# Designing a minibinder for a sigma-70 region 2 domain protein

The target is an RNA polymerase sigma-70 region 2 domain-containing protein from the Parcubacteria group.

Target sequence: MSSFDENNISERKLVREAAVNQTARQQLRKELLPYVVRATKEFMQSRDISKHRERELVEVGMASFNRIFNIYLKNSGDRDDEEGHFYAYYIWWMRQAIVAYLK

Starting binder: QRRIEQIIATLRVLSPSISRRAVRRLREAAREGADLEEYIEILREEGASESLRRLFRYLYRAFRAQ

Predicted starting complex, target first:
């Protein structure tokens, strides 16, 4: 089992717990942060953005965590989402937030 | 093709071990107008796990409505 597969199983368990438990939600936010940092760095590199703005843009990417998580839960609540992929969903939305911020 | 680039960027964040050859093949397929199953076959041939292939399907479908 690859490390991606192990992280995916752990992610799904934590997302389910975070829906009903605030401690789990804070842990989910904490576990998400390294991915947001990596995605922000890759976005900045592709757009030739100065490294000095990294912390600023990471903060922008994390600012909507609770809102995006709640939307994710609403969209997946019908059981039609056979494979929950919250981290992938979040990375998509955080890029949109950064793009909007830089306009 | 824009959708495929955004999916690739997401996969590289979540699975940084994805090979440069896999990325190149996905990009080439996008330029040729490949469908979803062609992308999935490329990933399978390049050694991507079933979980990673399912993630690709999820993202592809999720972005179709845009």
């Amino acid at each position: 089992m690859s490390s991606f597969d192990e992280n995916n199983i752990s992610e799904r368990k934590l997302v389910r717990e975070a829906a009903v438990n605030q401690t789990a939600r804070q842990q989910l936010r904490k576990e998400l942060l390294p991915y947001v940092v990596r995605a922000t760095k890759e976005f900045m590199q592709s757009r030739d953005i100065s490294k000095h703005r990294e912390r600023e843009l990471v903060e922008v990417g994390m600012a909507s965590f609770n809102r995006i998580f709640n939307i994710y839960l609403k969209n997946s609540g019908d059981r039609d989402d056979e494979e929950g992929h919250f981290y992938a969903y979040y990375i998509w939305w955080m890029r949109q937030a950064i793009v909007a911020y830089l306009k | 093709q824009r959708r495929i680039e955004q999916i690739i960027a997401t996969l590289r964040v979540l699975s940084p071990s994805i090979s440069r050859r896999a990325v190149r093949r996905l990009r080439e397929a996008a330029r040729e107008g490949a469908d979803l199953e062609e992308y999935i076959e490329i990933l399978r041939e390049e050694g991507a796990s079933e979980s990673l292939r399912r993630l690709f399907r999820y993202l592809y479908r999720a972005f179709r409505a845009q």

All structures and binding effects here are model predictions, and experiments might show something different.

## 1. Position 9

The starting binder is the baseline. Its A9, in helix 1, only grazes the target's E42 and R95. What does A to K at position 9 do?

Predicted binding is essentially unchanged, and the baseline stays. K9 forms a salt bridge with the target's E42, but exposed charge pairs often barely repay the cost of shedding water.

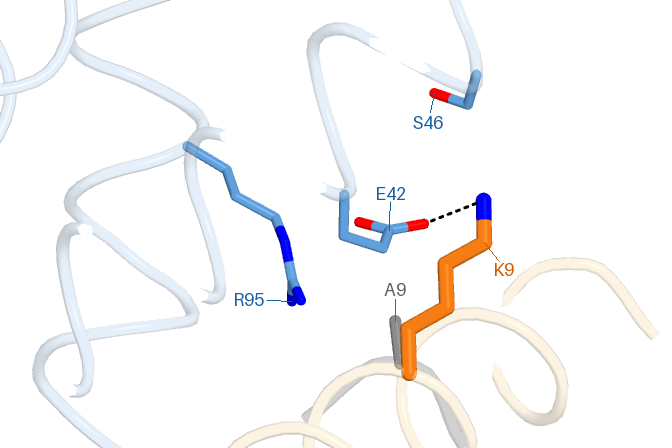
A to K at position 9 near target E42 and R95, with the old side chain gray, the new one orange and target residues blue. These views use one predicted model apiece and draw its polar contacts as dashes; the discussion ignores those that don't recur across predictions.

## 2. Positions 49 and 58

The binder's loop residue S49 hydrogen-bonds to target D5, and Y58 in helix 4 rests on target H85. What follows from S to P at position 49 and Y to H at position 58?

The model sees no real difference, so neither edit is kept. P49 loses the hydrogen bond, while H58 still meets the target's H85. The bond appears dispensable, and a smaller ring seems adequate at 58.

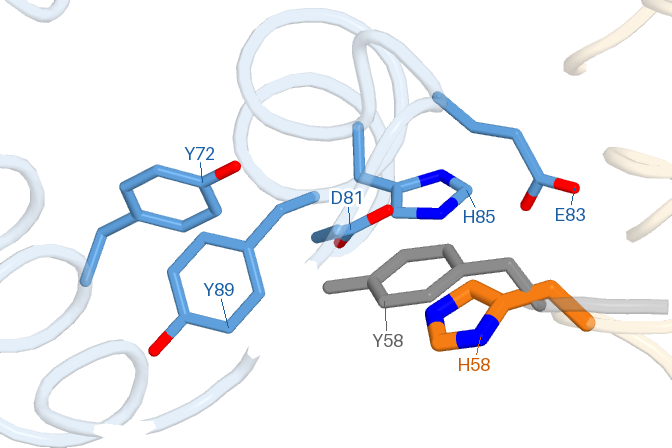
Y to H at position 58, with target Y72, H85 and Y89.

## 3. Positions 52, 55 and 58

In helix 4, L52 touches target F4, L55 touches target F4 and H85, and Y58 touches H85. How does the binder fare with L to I at position 52, L to M at position 55 and Y to N at position 58?

This variant is predicted to diminish binding and is dropped. The model cannot place it reliably on the target, so contacts offer no explanation and no single edit can be blamed.

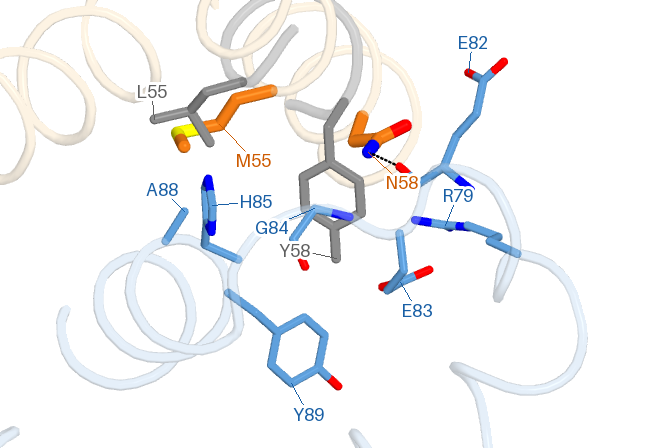
Y to N at position 58 and L to M at position 55, with target H85, A88 and Y89.

## 4. Position 10

T10, in helix 1, sits against the target's A88. What happens with T to V at position 10?

The result is a large predicted gain, and this variant becomes the baseline. V10 contacts the target's A88, I91 and W92. The binder's I7 now reaches W92 too, and its F63 adds target Y89 and W93. Valine has threonine's shape with a methyl replacing the hydroxyl, which probably spares a polar group from burial and lets both helices settle onto a hydrophobic surface.

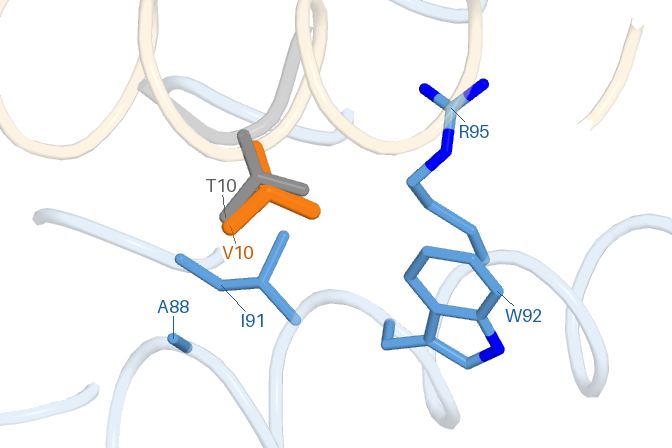
T to V at position 10, with target A88, I91 and W92.

## 5. Positions 6, 14 and 52

The binder's Q6 lies on target W92 and hydrogen-bonds to Q96. Its L14 contacts target Y35, Y87, A88 and I91, and its L52 contacts F4. What comes of Q to N at position 6, L to M at position 14 and L to A at position 52?

Together they are predicted to boost binding, and all three enter the baseline. N6 keeps W92 and hydrogen-bonds to target R95, which the binder's A9 now also contacts. M14 gives up I91, and A52 hardly reaches F4. Flexible methionine may fit the aromatic patch more comfortably, but its contribution is not isolated.

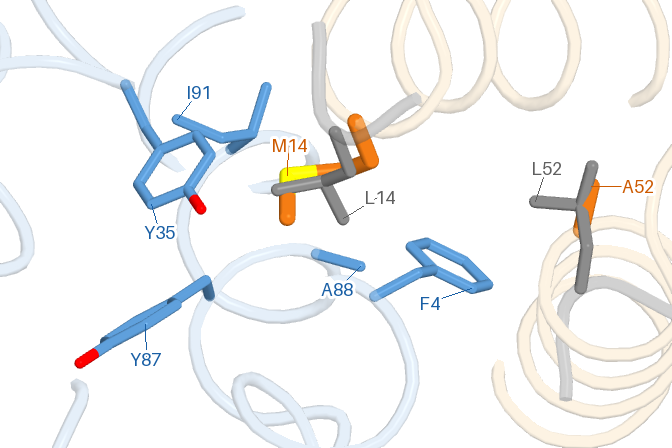
L to M at position 14 and L to A at position 52, with target F4, Y35 and Y87.

## 6. Positions 3 and 62

R3 in helix 1 only brushes the target's W92, and A62 in helix 4 has no lasting target contact. What is the effect of R to F at position 3 with A to T at position 62?

Another predicted gain follows, and the baseline takes both edits. F3 lies against target W92 and T62 against target Y89. Either or both may help by covering more aromatic surface.

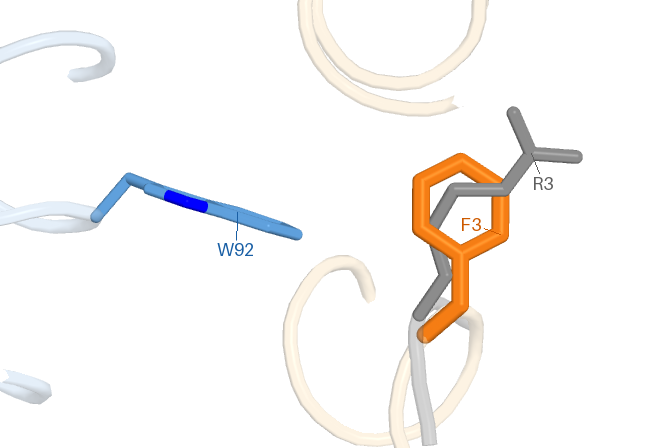
R to F at position 3, with target W92.

## 7. Position 7

The binder's I7 also leans on target W92. How does I to A at position 7 affect binding?

The prediction hardly moves, and I7 stays. A7 nearly loses touch with W92, but other binder residues still surround that ring and probably make this contact redundant.

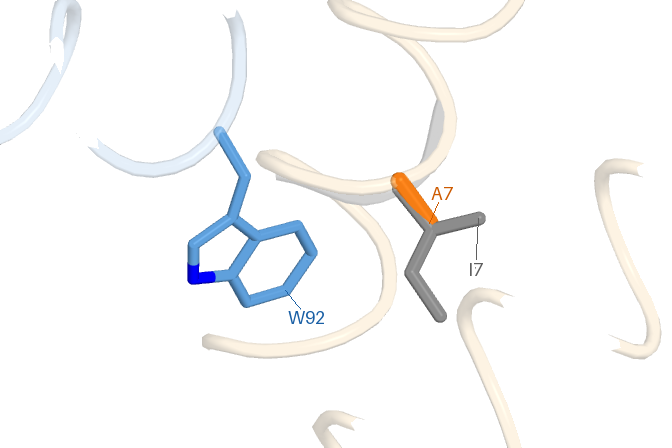
I to A at position 7, with target W92.

## 8. Positions 13, 14 and 16

V13 contacts the target's R38 and A39, M14 contacts its Y35, Y87 and A88, and the binder's loop residue P16 skims R38. What about V to F at position 13, M to W at position 14 and P to Y at position 16?

A large predicted loss rules this variant out. F13 spreads onto target Y35, E42 and I91, W14 adds F4, and Y16 meets M1. However, the binder's V10 loses target I91, and its A9 and S51 lose their partners. The bulky rings may prop the interface open.

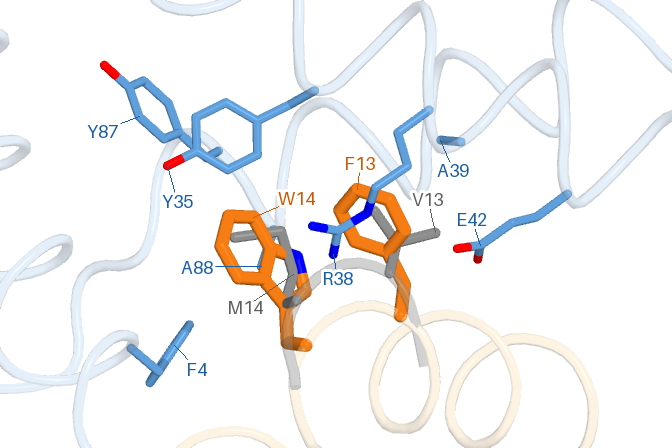
V to F at position 13 and M to W at position 14, with target Y35, R38 and Y87.

## 9. Position 63

F63, in helix 4, nestles among the target's Y89, W92 and W93. What does F to V at position 63 do?

It is predicted to diminish binding sharply, so F63 stays. V63 retains only W92, and the binder's R2 ends up near the like-charged target R47. Valine is probably too short to fill this aromatic cluster.

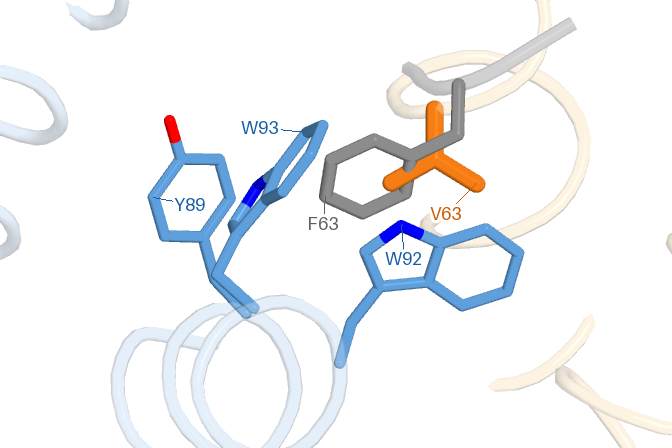
F to V at position 63, with target Y89, W92 and W93.

## 10. Positions 12, 58 and 59

R12 in helix 1 forms a salt bridge with target E42, while Y58 and L59 in helix 4 touch target H85 and A88 respectively. What results from R to N at position 12, Y to N at position 58 and L to F at position 59?

The predicted loss is large, and the baseline holds. N12 gives up the bridge and N58 leaves H85. F59 extends to target Y89 and W92, while the binder's T62 loses Y89 and its R54 loses a salt bridge to target D5. Crowding at 59 or the missing ring at 58 could be responsible.

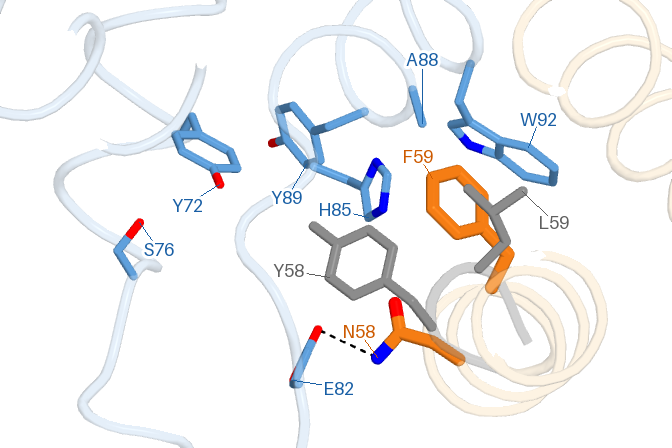
Y to N at position 58 and L to F at position 59, with target H85, A88 and Y89.

## 11. Positions 10, 12 and 13

The binder's V10 contacts target A88, I91 and W92, its R12 pairs with E42, and its V13 touches R38 and A39. How do V to L at position 10, R to E at position 12 and V to I at position 13 fare?

They are predicted to diminish binding and are discarded. L10 loses W92, E12 makes no stable contact, and I13 adds target E42 and a backbone hydrogen bond to R38. Leucine may fit less snugly than valine, or E12 may be repelled by E42.

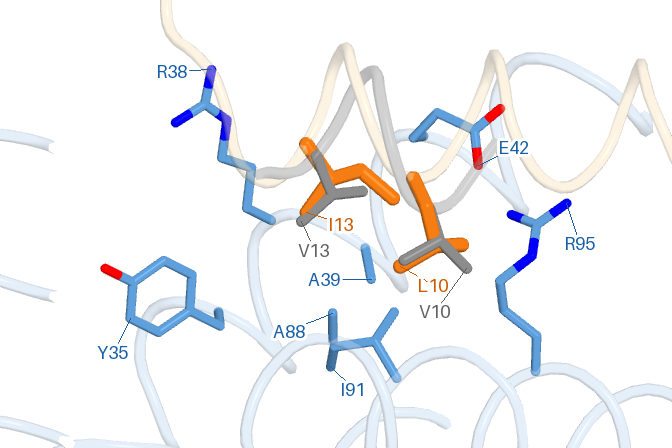
V to I at position 13 and V to L at position 10, with target R38, A39 and I91.

## 12. Position 63

The baseline's F63 contacts target Y89, W92 and W93. What happens with F to L at position 63?

This gives a predicted loss, milder than with valine, and F63 is retained. L63 reaches the same target residues, so the difference probably lies in how well a flat ring fits among other rings.

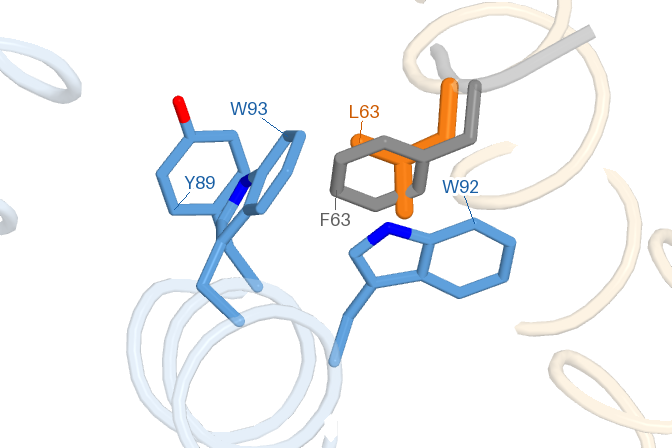
F to L at position 63, with target Y89, W92 and W93.

## 13. Positions 9 and 58

The binder's A9 touches target R95, and its Y58 touches H85. What follows from A to W at position 9 and Y to Q at position 58?

Predicted binding is greatly diminished, and neither edit is kept. W9 adds target A39, F43 and I91, while Q58 trades H85 for E83. The rigid tryptophan may be too bulky, or the ring at 58 may be missed.

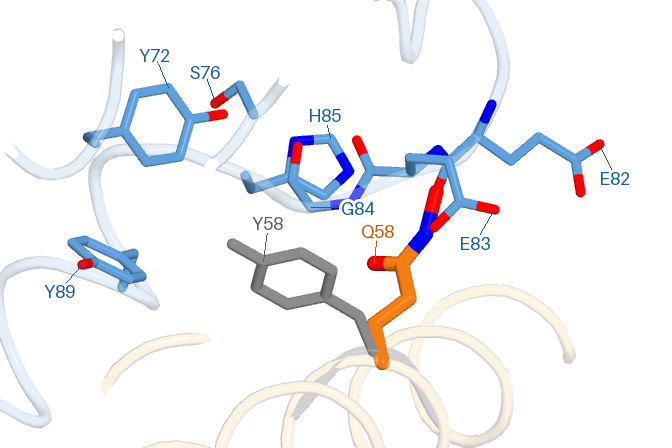
Y to Q at position 58, with target E83, H85 and Y89.

## 14. Positions 6, 52 and 58

The binder's N6 touches target W92 and hydrogen-bonds to R95, its A52 has no stable partner, and its Y58 rests on H85. What do N to Q at position 6, A to L at position 52 and Y to F at position 58 do?

The prediction stays level, leaving the baseline in place. Q6 bonds to target Q96, L52 regains F4, and F58 adds Y89. Since two edits from variant 5 are undone without apparent cost, M14 may have driven that gain, though the other changes here cloud the comparison.

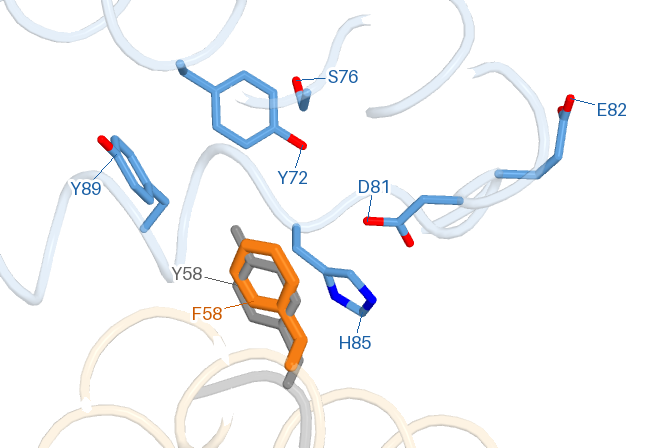
Y to F at position 58, with target Y72, H85 and Y89.

## 15. Position 58

Y58 lies against the target's H85. What does Y to F at position 58 do alone?

No meaningful change is predicted, and Y58 remains. F58 keeps H85 and adds target Y89. The hydroxyl appears unnecessary, consistent with histidine being tolerated here too.

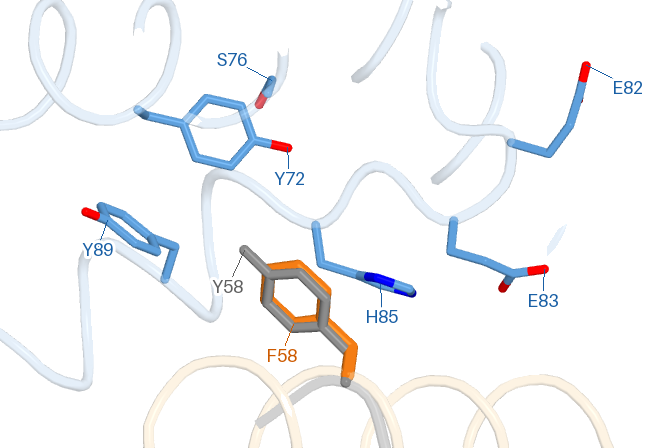
Y to F at position 58, with target E83, H85 and Y89.

## 16. Positions 9, 54 and 59

The binder's A9 touches target R95, its R54 forms a salt bridge with D5, and its L59 touches A88. What comes of A to P at position 9, R to V at position 54 and L to F at position 59?

The variant shows a large predicted loss and is set aside. P9 keeps R95, V54 moves to target E83, and F59 again spreads onto Y89 and W92. The binder's N6 loses its hydrogen bond, and its I7 and T62 lose their contacts. Proline could distort helix 1, and F59 may crowd its neighbours, as suspected in variant 10.

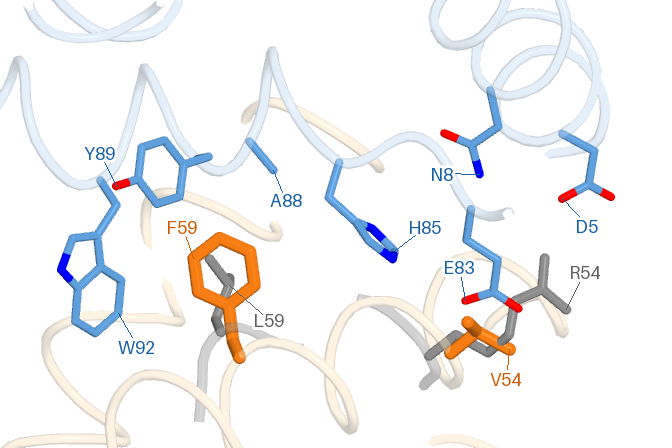
L to F at position 59 and R to V at position 54, with target D5, E83 and Y89.

## 17. Positions 51, 58 and 63

In helix 4, S51 contacts target F4, Y58 contacts H85, and F63 contacts Y89, W92 and W93. What is the effect of S to T at position 51, Y to F at position 58 and F to L at position 63?

The combination is predicted to diminish binding substantially and is dropped. All three keep their partners, F58 adds target Y89, and the binder's R54 loses target D5. L63 probably accounts for part of the loss, since it is costly alone, but the contacts do not explain the rest.

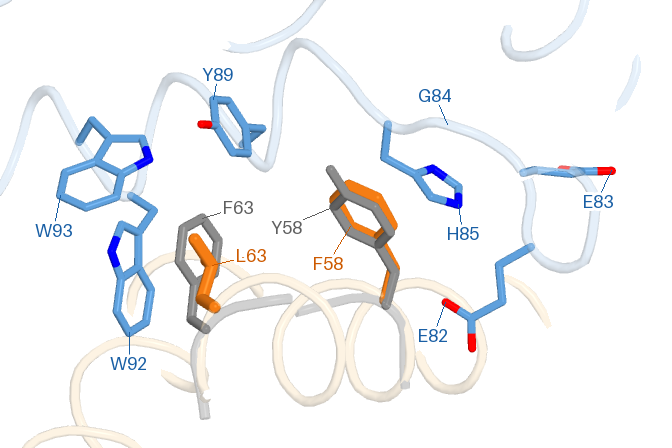
Y to F at position 58 and F to L at position 63, with target H85, Y89 and W92.

## 18. Position 12

The binder's R12 forms a salt bridge with target E42. What does R to Q at position 12 do?

Predicted binding holds steady, and the baseline keeps R12. Q12 scarcely touches E42, suggesting that this bridge contributes little and that its loss alone does not explain variants 10 and 11.

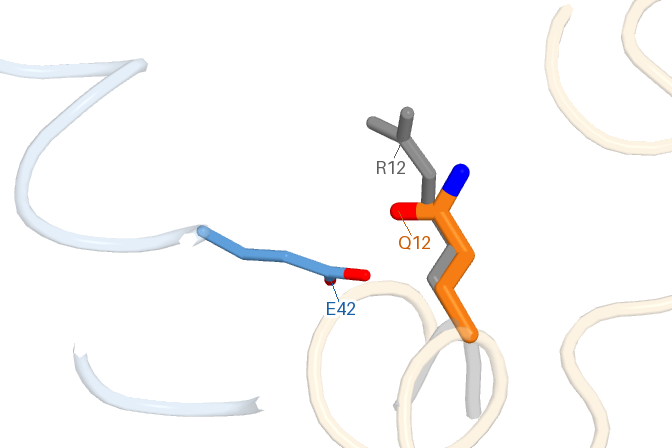
R to Q at position 12, with target E42.

## 19. Position 59

The binder's L59 sits on target A88. How does L to I at position 59 fare?

The edit is neutral in the prediction and is not adopted. I59 keeps A88 and adds target W92, while the binder's I7 loses W92. A side chain of the same size seems to merely redistribute the packing.

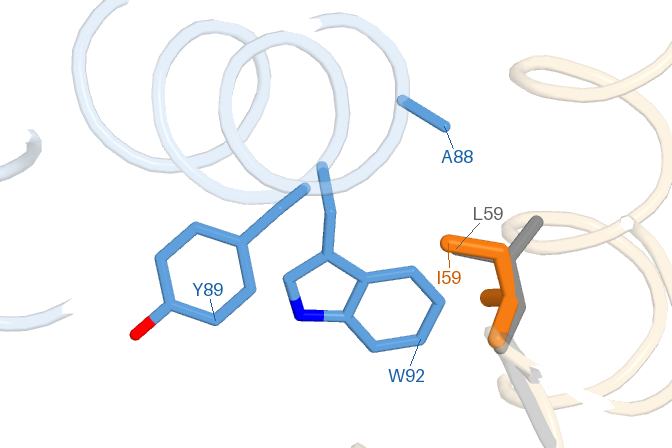
L to I at position 59, with target A88, Y89 and W92.

## What the predictions favor

The best design is variant 6, a large predicted gain over the start with a confidently modelled interface. It carries F3, N6, V10, M14, A52 and T62.

Final binder: QRFIENIIAVLRVMSPSISRRAVRRLREAAREGADLEEYIEILREEGASESARRLFRYLYRTFRAQ

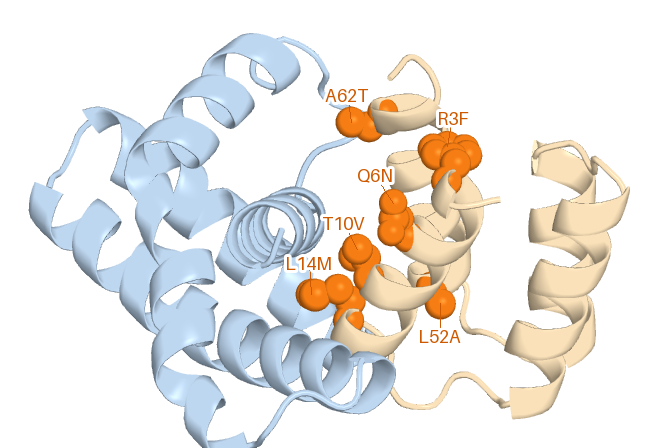
The final complex, with the target pale blue, the binder pale orange and side chains that differ from the start as orange spheres.

The predictions favor covering the target's hydrophobic surface around A88, Y89, I91, W92 and W93 with helices 1 and 4. The clearest preferences are a compact, nonpolar valine at binder position 10 and phenylalanine at 63. F3 and T62 help as a pair, and methionine suits position 14 beside target Y35 and Y87. Position 58 accepts various rings against target H85, and 59 accepts leucine or isoleucine. Salt bridges to target E42 make little predicted difference.

Avoid shrinking binder position 63 or putting a hydroxyl at 10. Large aromatics at 9, 13, 14, 16 or 59, proline at 9 and amide side chains at 58 also warrant caution, though they appear only in combined edits. On this target, the predictions reward a close fit more than extra contacts.